A single arginine stands among the helical residues of this site, beside strands rich in aromatic and aliphatic side chains. The surface belongs to a bacterial VOC domain-containing protein, and the binder is a nanobody. Every structure and outcome here is a computational prediction, untested by experiment.

The target sequence is: MLDYADATDFRRQHYAFLVSESEFDAALSRIKTAGIAFYADFNRAGRGQINHLYGGRGLYFDDPDGHLLEIITRPYGPTPERWTETPS

The starting nanobody is: QVKLEESGGGLVQAGGSLRLSCAASGRTYDFNSMGWFRQTPGKERELVAAIRLVDGTTHYADSVKGRFTISRDNAKSTVYLQMNSLKPEDTAVYYCAAFSLPTLRLYWGPGTQVTVSS

This is the structural model for those sequences.
């Protein structure tokens, strides 16, 4: 009872994967064909859009466990680590 | 169908070494990357090391750089984590993970315990 509300507010994990431009194209095509929602940023804004951060392409989508997955075609710059970063 | 199985965990003294292995079976040719995460009770899993399977490009958490080395054997569908100069703060359950672009899924092994005693 006392911890009941705390159990419903866990933070989701975020995982990012570096892919080639051709791998991105194939993945995006599969995402669209499968009807998987994808987003331009980690707050799930820009549904159905990609981003061009860091001079490449990127997109976010949820896995079946509710974790936020990201594919990117260019490495992050001098900015924060993205493999385990949890957006607030 | 996809199965990841870790081995090589155990108890070791600080300053010692361990080598973890993760054997993948099933549709292993679909993986873009594999890696190792670790977790202590009550905390989120954190990335330790990752490797792209096509070209061998590696990435390491700052806390393990210079001490840990990830490698692959694509013919065996296996990745390794060589852990040297182990510290008590490396104590955790270590999970193998693999990302598949065709399925758009991140797969996890059941984990192997690593305990580093002072």
């Amino acid at each position: 009872m006392l911890d009941y509300a705390d159990a419903t507010d866990f933070r989701r994990q975020h995982y990012a994967f570096l892919v080639s431009e051709s791998e991105f194209d194939a993945a995006l095509s599969r995402i669209k064909t499968a009807g998987i929602a994808f987003y331009a940023d980690f707050n799930r804004a820009g549904r159905g859009q990609i981003n061009h951060l860091y001079g490449g392409r990127g997109l976010y989508f949820d896995d079946p466990d509710g974790h936020l997955l990201e594919i990117i075609t260019r490495p992050y710059g001098p900015t924060p680590e993205r493999w385990t970063e949890t957006p607030s | 169908q996809v199965k990841l199985e870790e081995s090589g965990g155990g108890l070791v003294q600080a300053g010692g070494s361990l080598r973890l292995s993760c054997a993948a079976s099933g549709r292993t040719y679909d993986f873009n990357s594999m890696g190792w995460f670790r977790q202590t009770p009550g905390k989120e899993r954190e990335l330790v090391a990752a490797i792209r399977l096509v070209d061998g490009t590696t990435h390491y958490a700052d806390s393990v750089k210079g001490r840990f080395t990830i490698s692959r054997d694509n013919a065996k569908s296996t990745v390794y984590l060589q852990m040297n100069s182990l510290k008590p703060e490396d104590t955790a359950v270590y999970y193998c993970a693999a990302f598949s672009l065709p399925t758009l899924r991140l797969y996890w092994g059941p984990g192997t315990q690593v305990t580093v005693s002072s």

Residues are numbered sequentially along each chain, without an antibody scheme. Each trial mutates the best design so far, called the incumbent, which changes only when a variant outranks it.

Trial 1 makes T103L in the binder's CDR3, where Thr103 has no lasting contact with the target. Predicted binding after T103L is worse than that of the incumbent. Leu103 finds no partner either, although binder Leu101 gains contact with target Ile71. Leaving a greasy side chain exposed may be the cost.

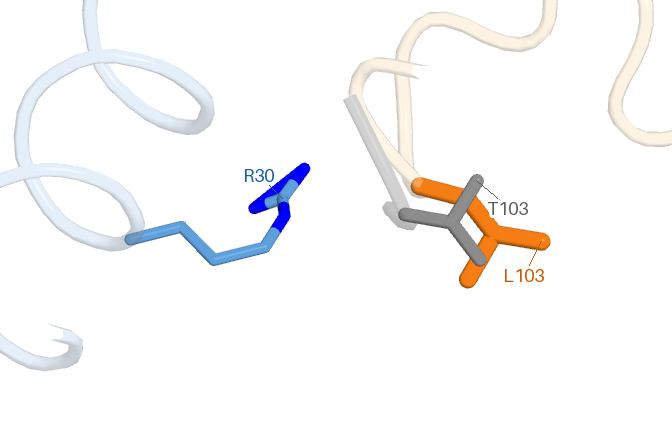
T103L is shown near target Arg30, with the old side chain gray, the new one orange and the target blue. Throughout, dashed lines are the polar contacts of just the one model drawn; the text follows the consensus of the predictions, so the two can differ.

Trial 2, R52A, replaces a CDR2 arginine that hydrogen-bonds to the backbone of target Leu18 and forms a salt bridge with target Glu23. The variant is predicted to perform worse than the incumbent. Ala52 keeps neither interaction, and the binder shifts. A new hydrogen bond from binder Asn32 to Glu23 apparently cannot compensate.

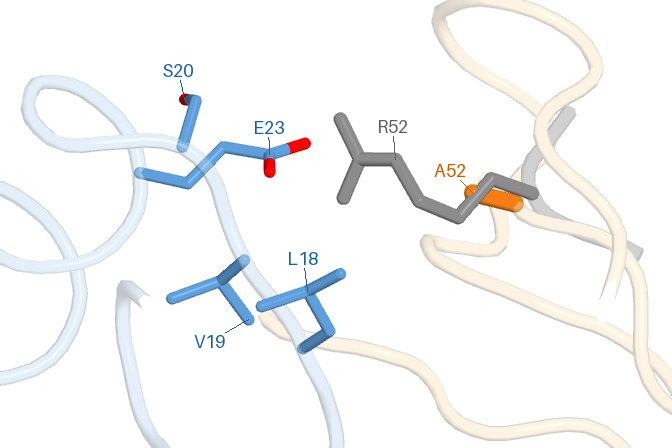
R52A appears with target Leu18, Val19, Ser20 and Glu23.

Trial 3, L104I, alters a CDR3 leucine resting against target Ile31 and Phe61. The computed effect on binding is strongly negative. No reliable binding orientation emerges. Since the two side chains are isomers, the likely problem is shape: isoleucine branches closer to the backbone.

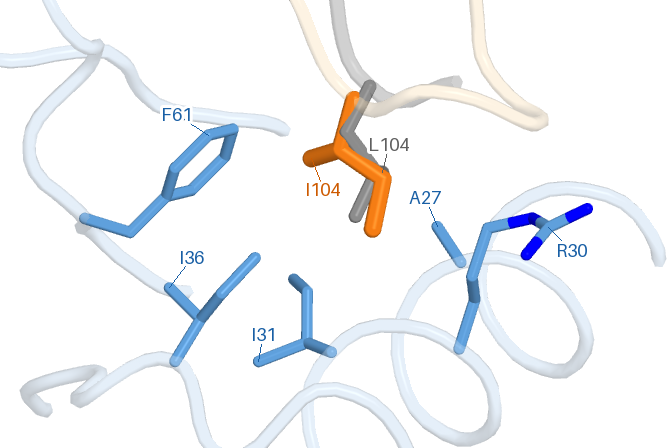
L104I is drawn among target Ala27, Arg30, Ile31, Ile36 and Phe61.

Trial 4, F99M, changes a CDR3 ring that lies against target Phe17 and Ile71. Modelled binding drops sharply, and the binder cannot be placed with confidence. Flexible, unbranched methionine may brace these strand residues poorly.

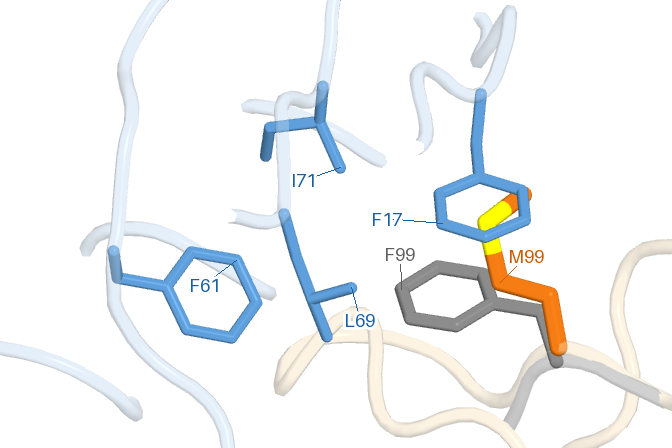
F99M is overlaid on the earlier pose beside target Phe17, Phe61, Leu69 and Ile71.

Trial 5, T103P, returns to the binder threonine with no steady partner. The mutation is predicted to disfavor binding strongly, and the complex becomes uncertain. Contacts do not explain this, but proline restricts the backbone and removes its amide hydrogen, which could distort CDR3.

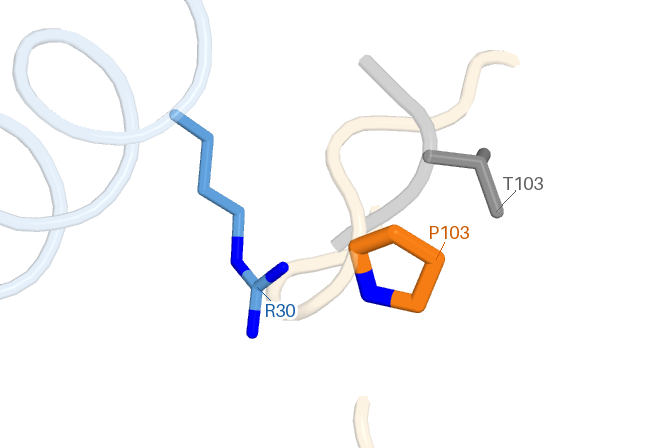
T103P is shown near target Arg30.

Trial 6, L104G, removes the side chain that meets target Ile31 and Phe61. Predicted affinity goes down steeply, with no dependable pose. Glycine probably leaves the hydrophobic space between helix and strand empty while loosening the loop.

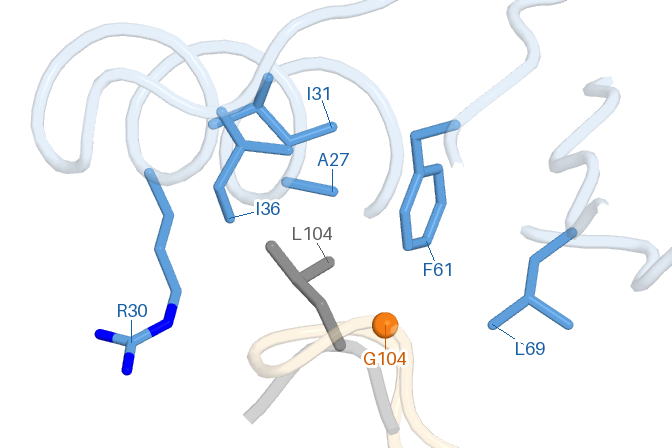
L104G is overlaid on the earlier pose among target Ala27, Arg30, Ile31 and Phe61.

Trial 7 combines F99Y and L106G. Binder Phe99 touches target Phe17 and Ile71, while Leu106, also in CDR3, touches target Tyr15 and Phe17. Predicted binding is far worse than that of the incumbent, and the placement is unresolved. A buried hydroxyl or the missing leucine could be responsible; the pair does not separate them.

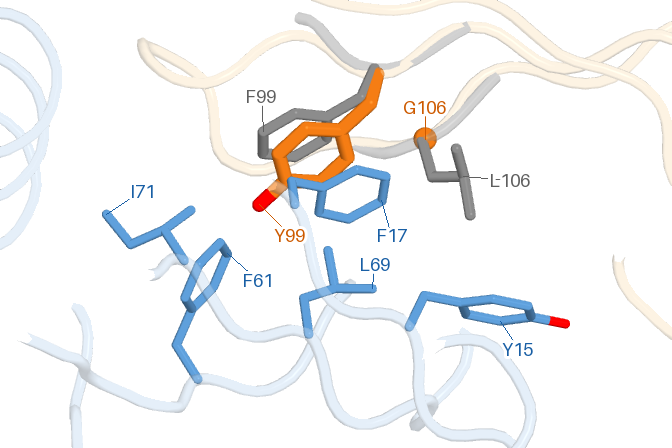
F99Y and L106G are overlaid on the earlier pose near target Tyr15, Phe17 and Ile71.

Trial 8 pairs D55G, at a CDR2 position without steady contact, with F99L, at the ring touching target Phe17 and Ile71. The variant is predicted to perform on par with the incumbent and is not kept. Gly55 stays unengaged, and Leu99 retains only Phe17. Binder Asn32, Leu101 and Pro102 gain contacts with target Glu23, Ala27 and Arg30 respectively, perhaps offsetting the lost ring.

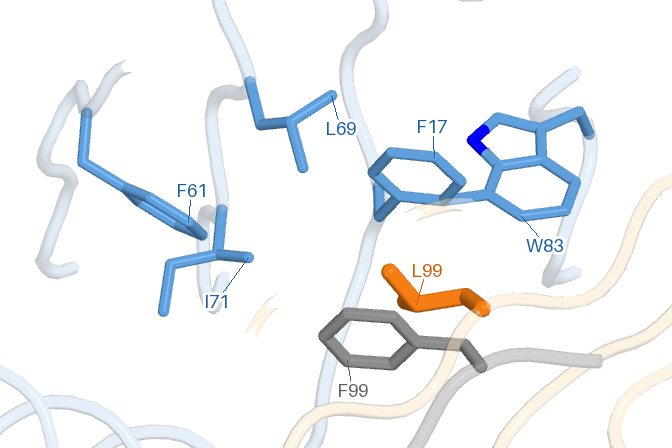
F99L appears with target Phe17, Phe61, Leu69, Ile71 and Trp83.

Trial 9 joins the same F99L to P102E, replacing a CDR3 proline that only grazes target Arg30. The computed effect on binding is positive, and both mutations enter the incumbent. Leu99 rests on target Phe17, while Glu102 still only brushes Arg30. Binder Asn32 and Leu101 make the same gains as before, and binder Arg105 forms a salt bridge with target Asp65, though packing against target Gln13 and Glu23 is lost. Glutamate's charge may suit the nearby arginine, but P102E is not tested alone.

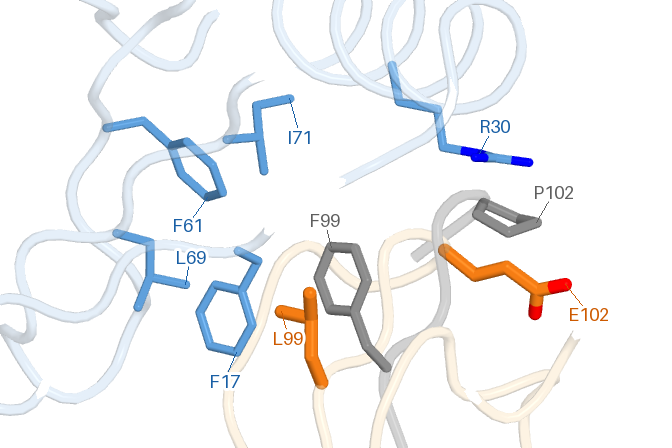
F99L and P102E are drawn with target Phe17, Arg30, Phe61 and Ile71.

Trial 10 makes L101I and L104F. Binder Leu101 touches target Val19 and Ala27, with a backbone hydrogen bond to Arg30; binder Leu104 touches target Arg30, Ile31 and Phe61. Modelled binding drops sharply. Ile101 meets target Glu23 and Ala27, and Phe104 adds Ala27 and Ile36, but the binder moves, losing packing on target Trp83 and its Arg52 bond to Leu18. A broader local fit seems to come at the expense of other anchors.

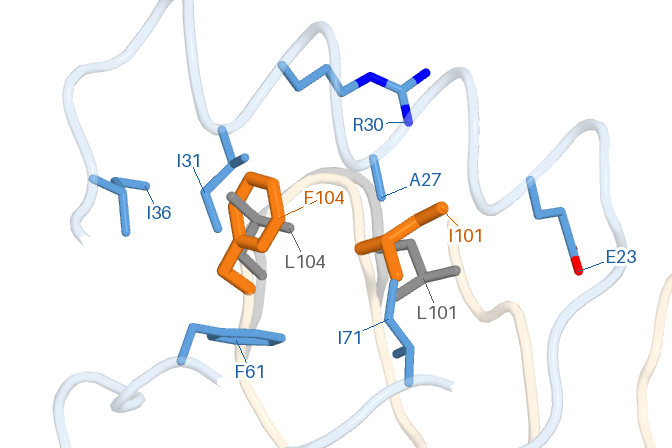
L101I and L104F appear among target Glu23, Ala27, Arg30, Ile31, Ile36 and Phe61.

Trial 11 makes L104K and R105K, changing that same leucine and the neighboring arginine, which lies against target Pro64 and pairs with Asp65. Together they are predicted to disfavor binding strongly, leaving no credible pose. Lysine preserves the charge at 105, so placing a charge in the hydrophobic space at 104 is a plausible, though unisolated, cause.

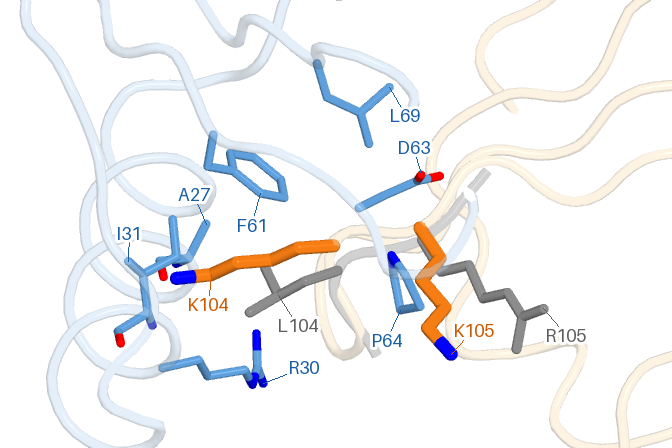
L104K and R105K are overlaid on the earlier pose near target Ile31, Phe61, Asp63 and Pro64.

Trial 12 combines L104M, again at the leucine facing the helix, with L106F. Binder Leu106 now touches target Tyr15, Phe17, Leu69 and Trp83, and its backbone hydrogen-bonds to Asp63. Predicted affinity goes down steeply, and no clear arrangement emerges. Both replacements are hydrophobic, suggesting that at least one position also demands a particular shape.

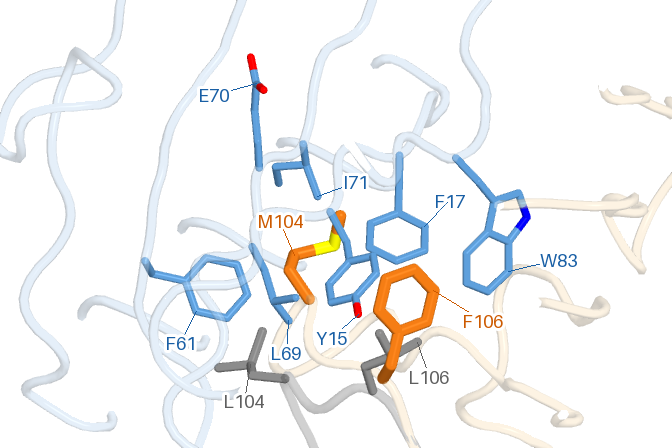
L104M and L106F are overlaid on the earlier pose near target Tyr15, Phe17, Phe61 and Leu69.

Trial 13, L106Y, changes only the leucine lodged among target Tyr15, Phe17, Leu69 and Trp83. Predicted binding is far worse than that of the incumbent, with the binder's position in doubt. The space probably cannot accommodate a larger ring with a polar tip.

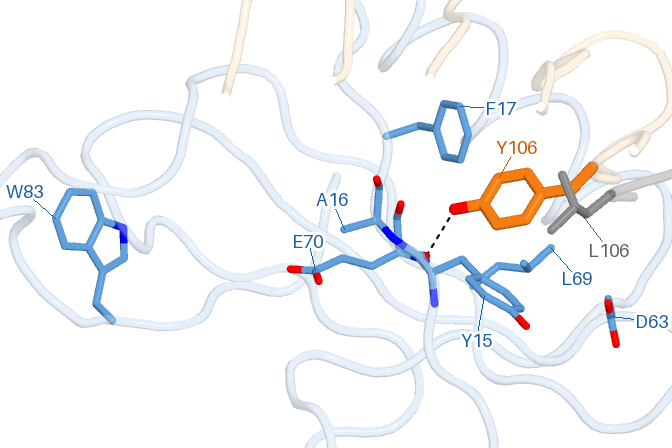
L106Y is shown with target Tyr15, Phe17, Asp63, Leu69 and Trp83.

Trial 14, S33I, replaces a CDR1 serine touching target Trp83. The variant is predicted to perform better and becomes the incumbent. Ile33 lies against target Phe17 instead, and binder Leu101 regains target Glu23. The larger nonpolar side chain likely covers more of a ring already flanked by binder Leu99 and Leu106.

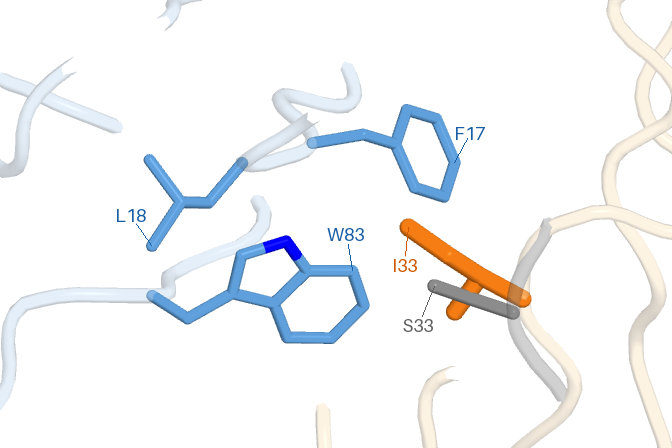
S33I appears beside target Phe17, Leu18 and Trp83.

Trial 15, T103E, revisits the threonine that still lacks a steady contact. The computed effect on binding is positive, and the mutation is kept. Glu103 has no lasting partner, but binder Glu102 settles against target Arg30, while binder Leu106 packs against target His67 and binder Trp108 hydrogen-bonds to it. The benefit seems indirect: a charged residue suits water and may help seat the loop.

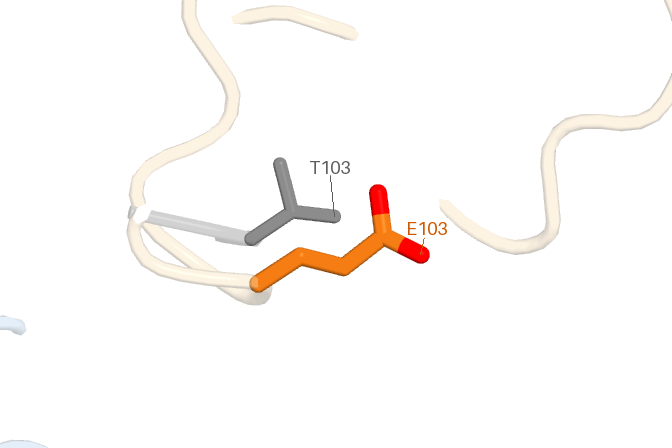
T103E is shown with no target residue near enough to draw.

Trial 16 makes I33Y and E102Y. Binder Ile33 touches target Phe17, and binder Glu102 both contacts and forms a salt bridge with target Arg30. Modelled binding stays about level, so the incumbent stands. Tyr33 keeps Phe17 and adds packing and a hydrogen bond to the backbone at target Leu18; Tyr102 touches Arg30 without the salt bridge. Packing on target Val19, Glu23 and His67 is also lost, so gains and losses may cancel.

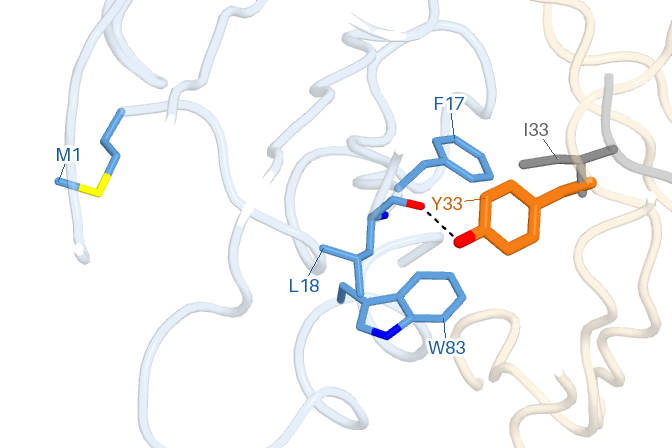
I33Y is drawn with target Met1, Phe17, Leu18 and Trp83.

Trial 17 pairs T57R, at an unengaged CDR2 position, with R105S, at the arginine contacting target Pro64 and Asp65. The mutations are predicted to disfavor binding. Arg57 merely grazes target Leu18, and Ser105 skims target Asp63, Pro64 and Leu69. The binder shifts, losing its salt bridge to target Glu23 and contacts with Arg30. Removing the charge pair at Asp65 may unsettle the whole interface, although T57R could contribute.

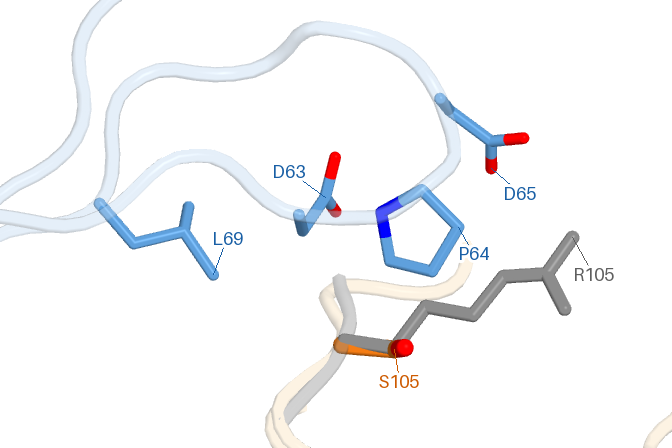
R105S appears beside target Asp63, Pro64, Asp65 and Leu69.

Trial 18 makes R52K and L104F. Binder Arg52 bonds to target Leu18 and Glu23, and binder Leu104 touches target Ala27, Arg30, Ile31 and Phe61. Predicted affinity goes down. Lys52 keeps the salt bridge but not the backbone bond, and Phe104 again reaches target Ile36. As the pose moves, binder Asn32 releases Glu23, and binder Leu101 trades target Val19 and Glu23 for Ile71. Either the ring's bulk or lysine's more limited hydrogen bonding could be at fault.

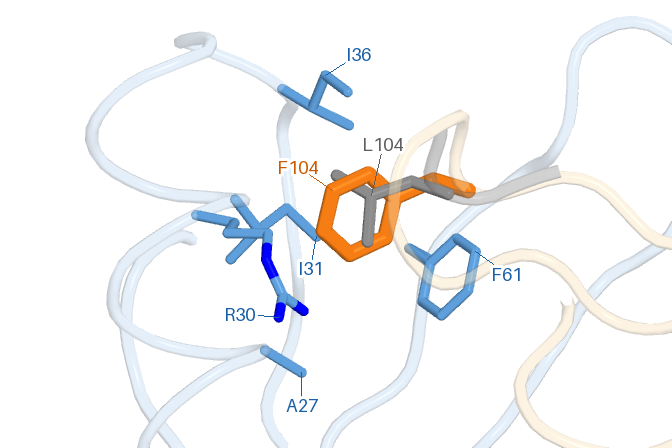
L104F is shown among target Ala27, Arg30, Ile31, Ile36 and Phe61.

Trial 19 repeats L104I in the present incumbent, whose leucine meets target Ala27, Arg30, Ile31 and Phe61. Predicted binding is far worse than that of the incumbent. Ile104 keeps these partners and adds target Ile36, but the binder is displaced and loses its hold on target Asp63 and His67. Branching near the backbone may push the rest of CDR3 out of position.

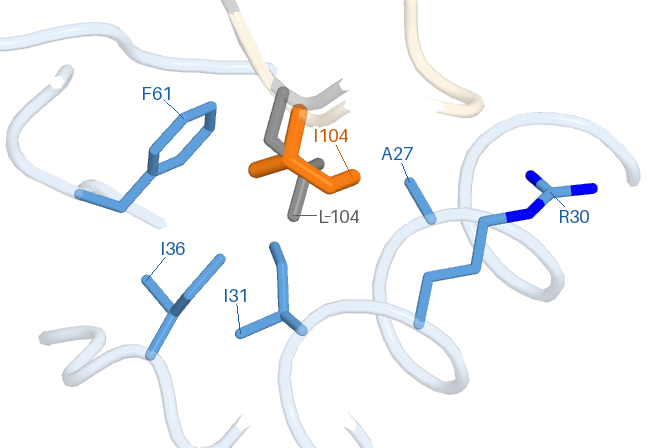
L104I is drawn with target Ala27, Arg30, Ile31, Ile36 and Phe61.

The best design comes from trial 15, carries S33I, F99L, P102E and T103E, and is predicted to bind far better than the starting nanobody.

Its sequence is: QVKLEESGGGLVQAGGSLRLSCAASGRTYDFNIMGWFRQTPGKERELVAAIRLVDGTTHYADSVKGRFTISRDNAKSTVYLQMNSLKPEDTAVYYCAALSLEELRLYWGPGTQVTVSS

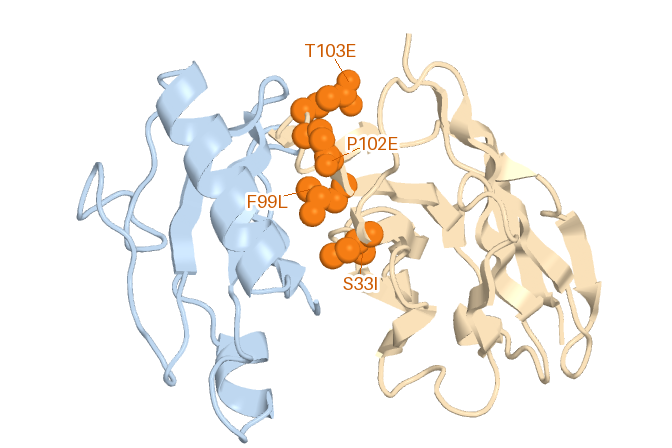
The final complex shows the target in pale blue, the binder in pale orange and the mutated side chains as orange spheres.

Against this target, the predictions favor a closely fitted hydrophobic center. Binder Leu104 sits between the helix and target Phe61, with binder Leu101 alongside. Binder Ile33, Leu99 and Leu106 gather around target Phe17, and framework Phe37 and Trp108 cover target Tyr15. Positions 33 and 99 allow some latitude, since aromatic and branched aliphatic residues both appear in competitive designs, whereas every variant that replaces Leu104 or Leu106 ranks lower.

Around that center, the predictions favor complementary charges: binder Arg52 for target Glu23 and the Leu18 backbone, binder Glu102 for target Arg30, and binder Arg105 for target Asp65, with glutamate also preferred at the noncontacting position 103. They disfavor leucine or proline at 103, methionine at 99, shortened side chains in place of the arginines, and extra local contacts that pull the binder away from its other anchors.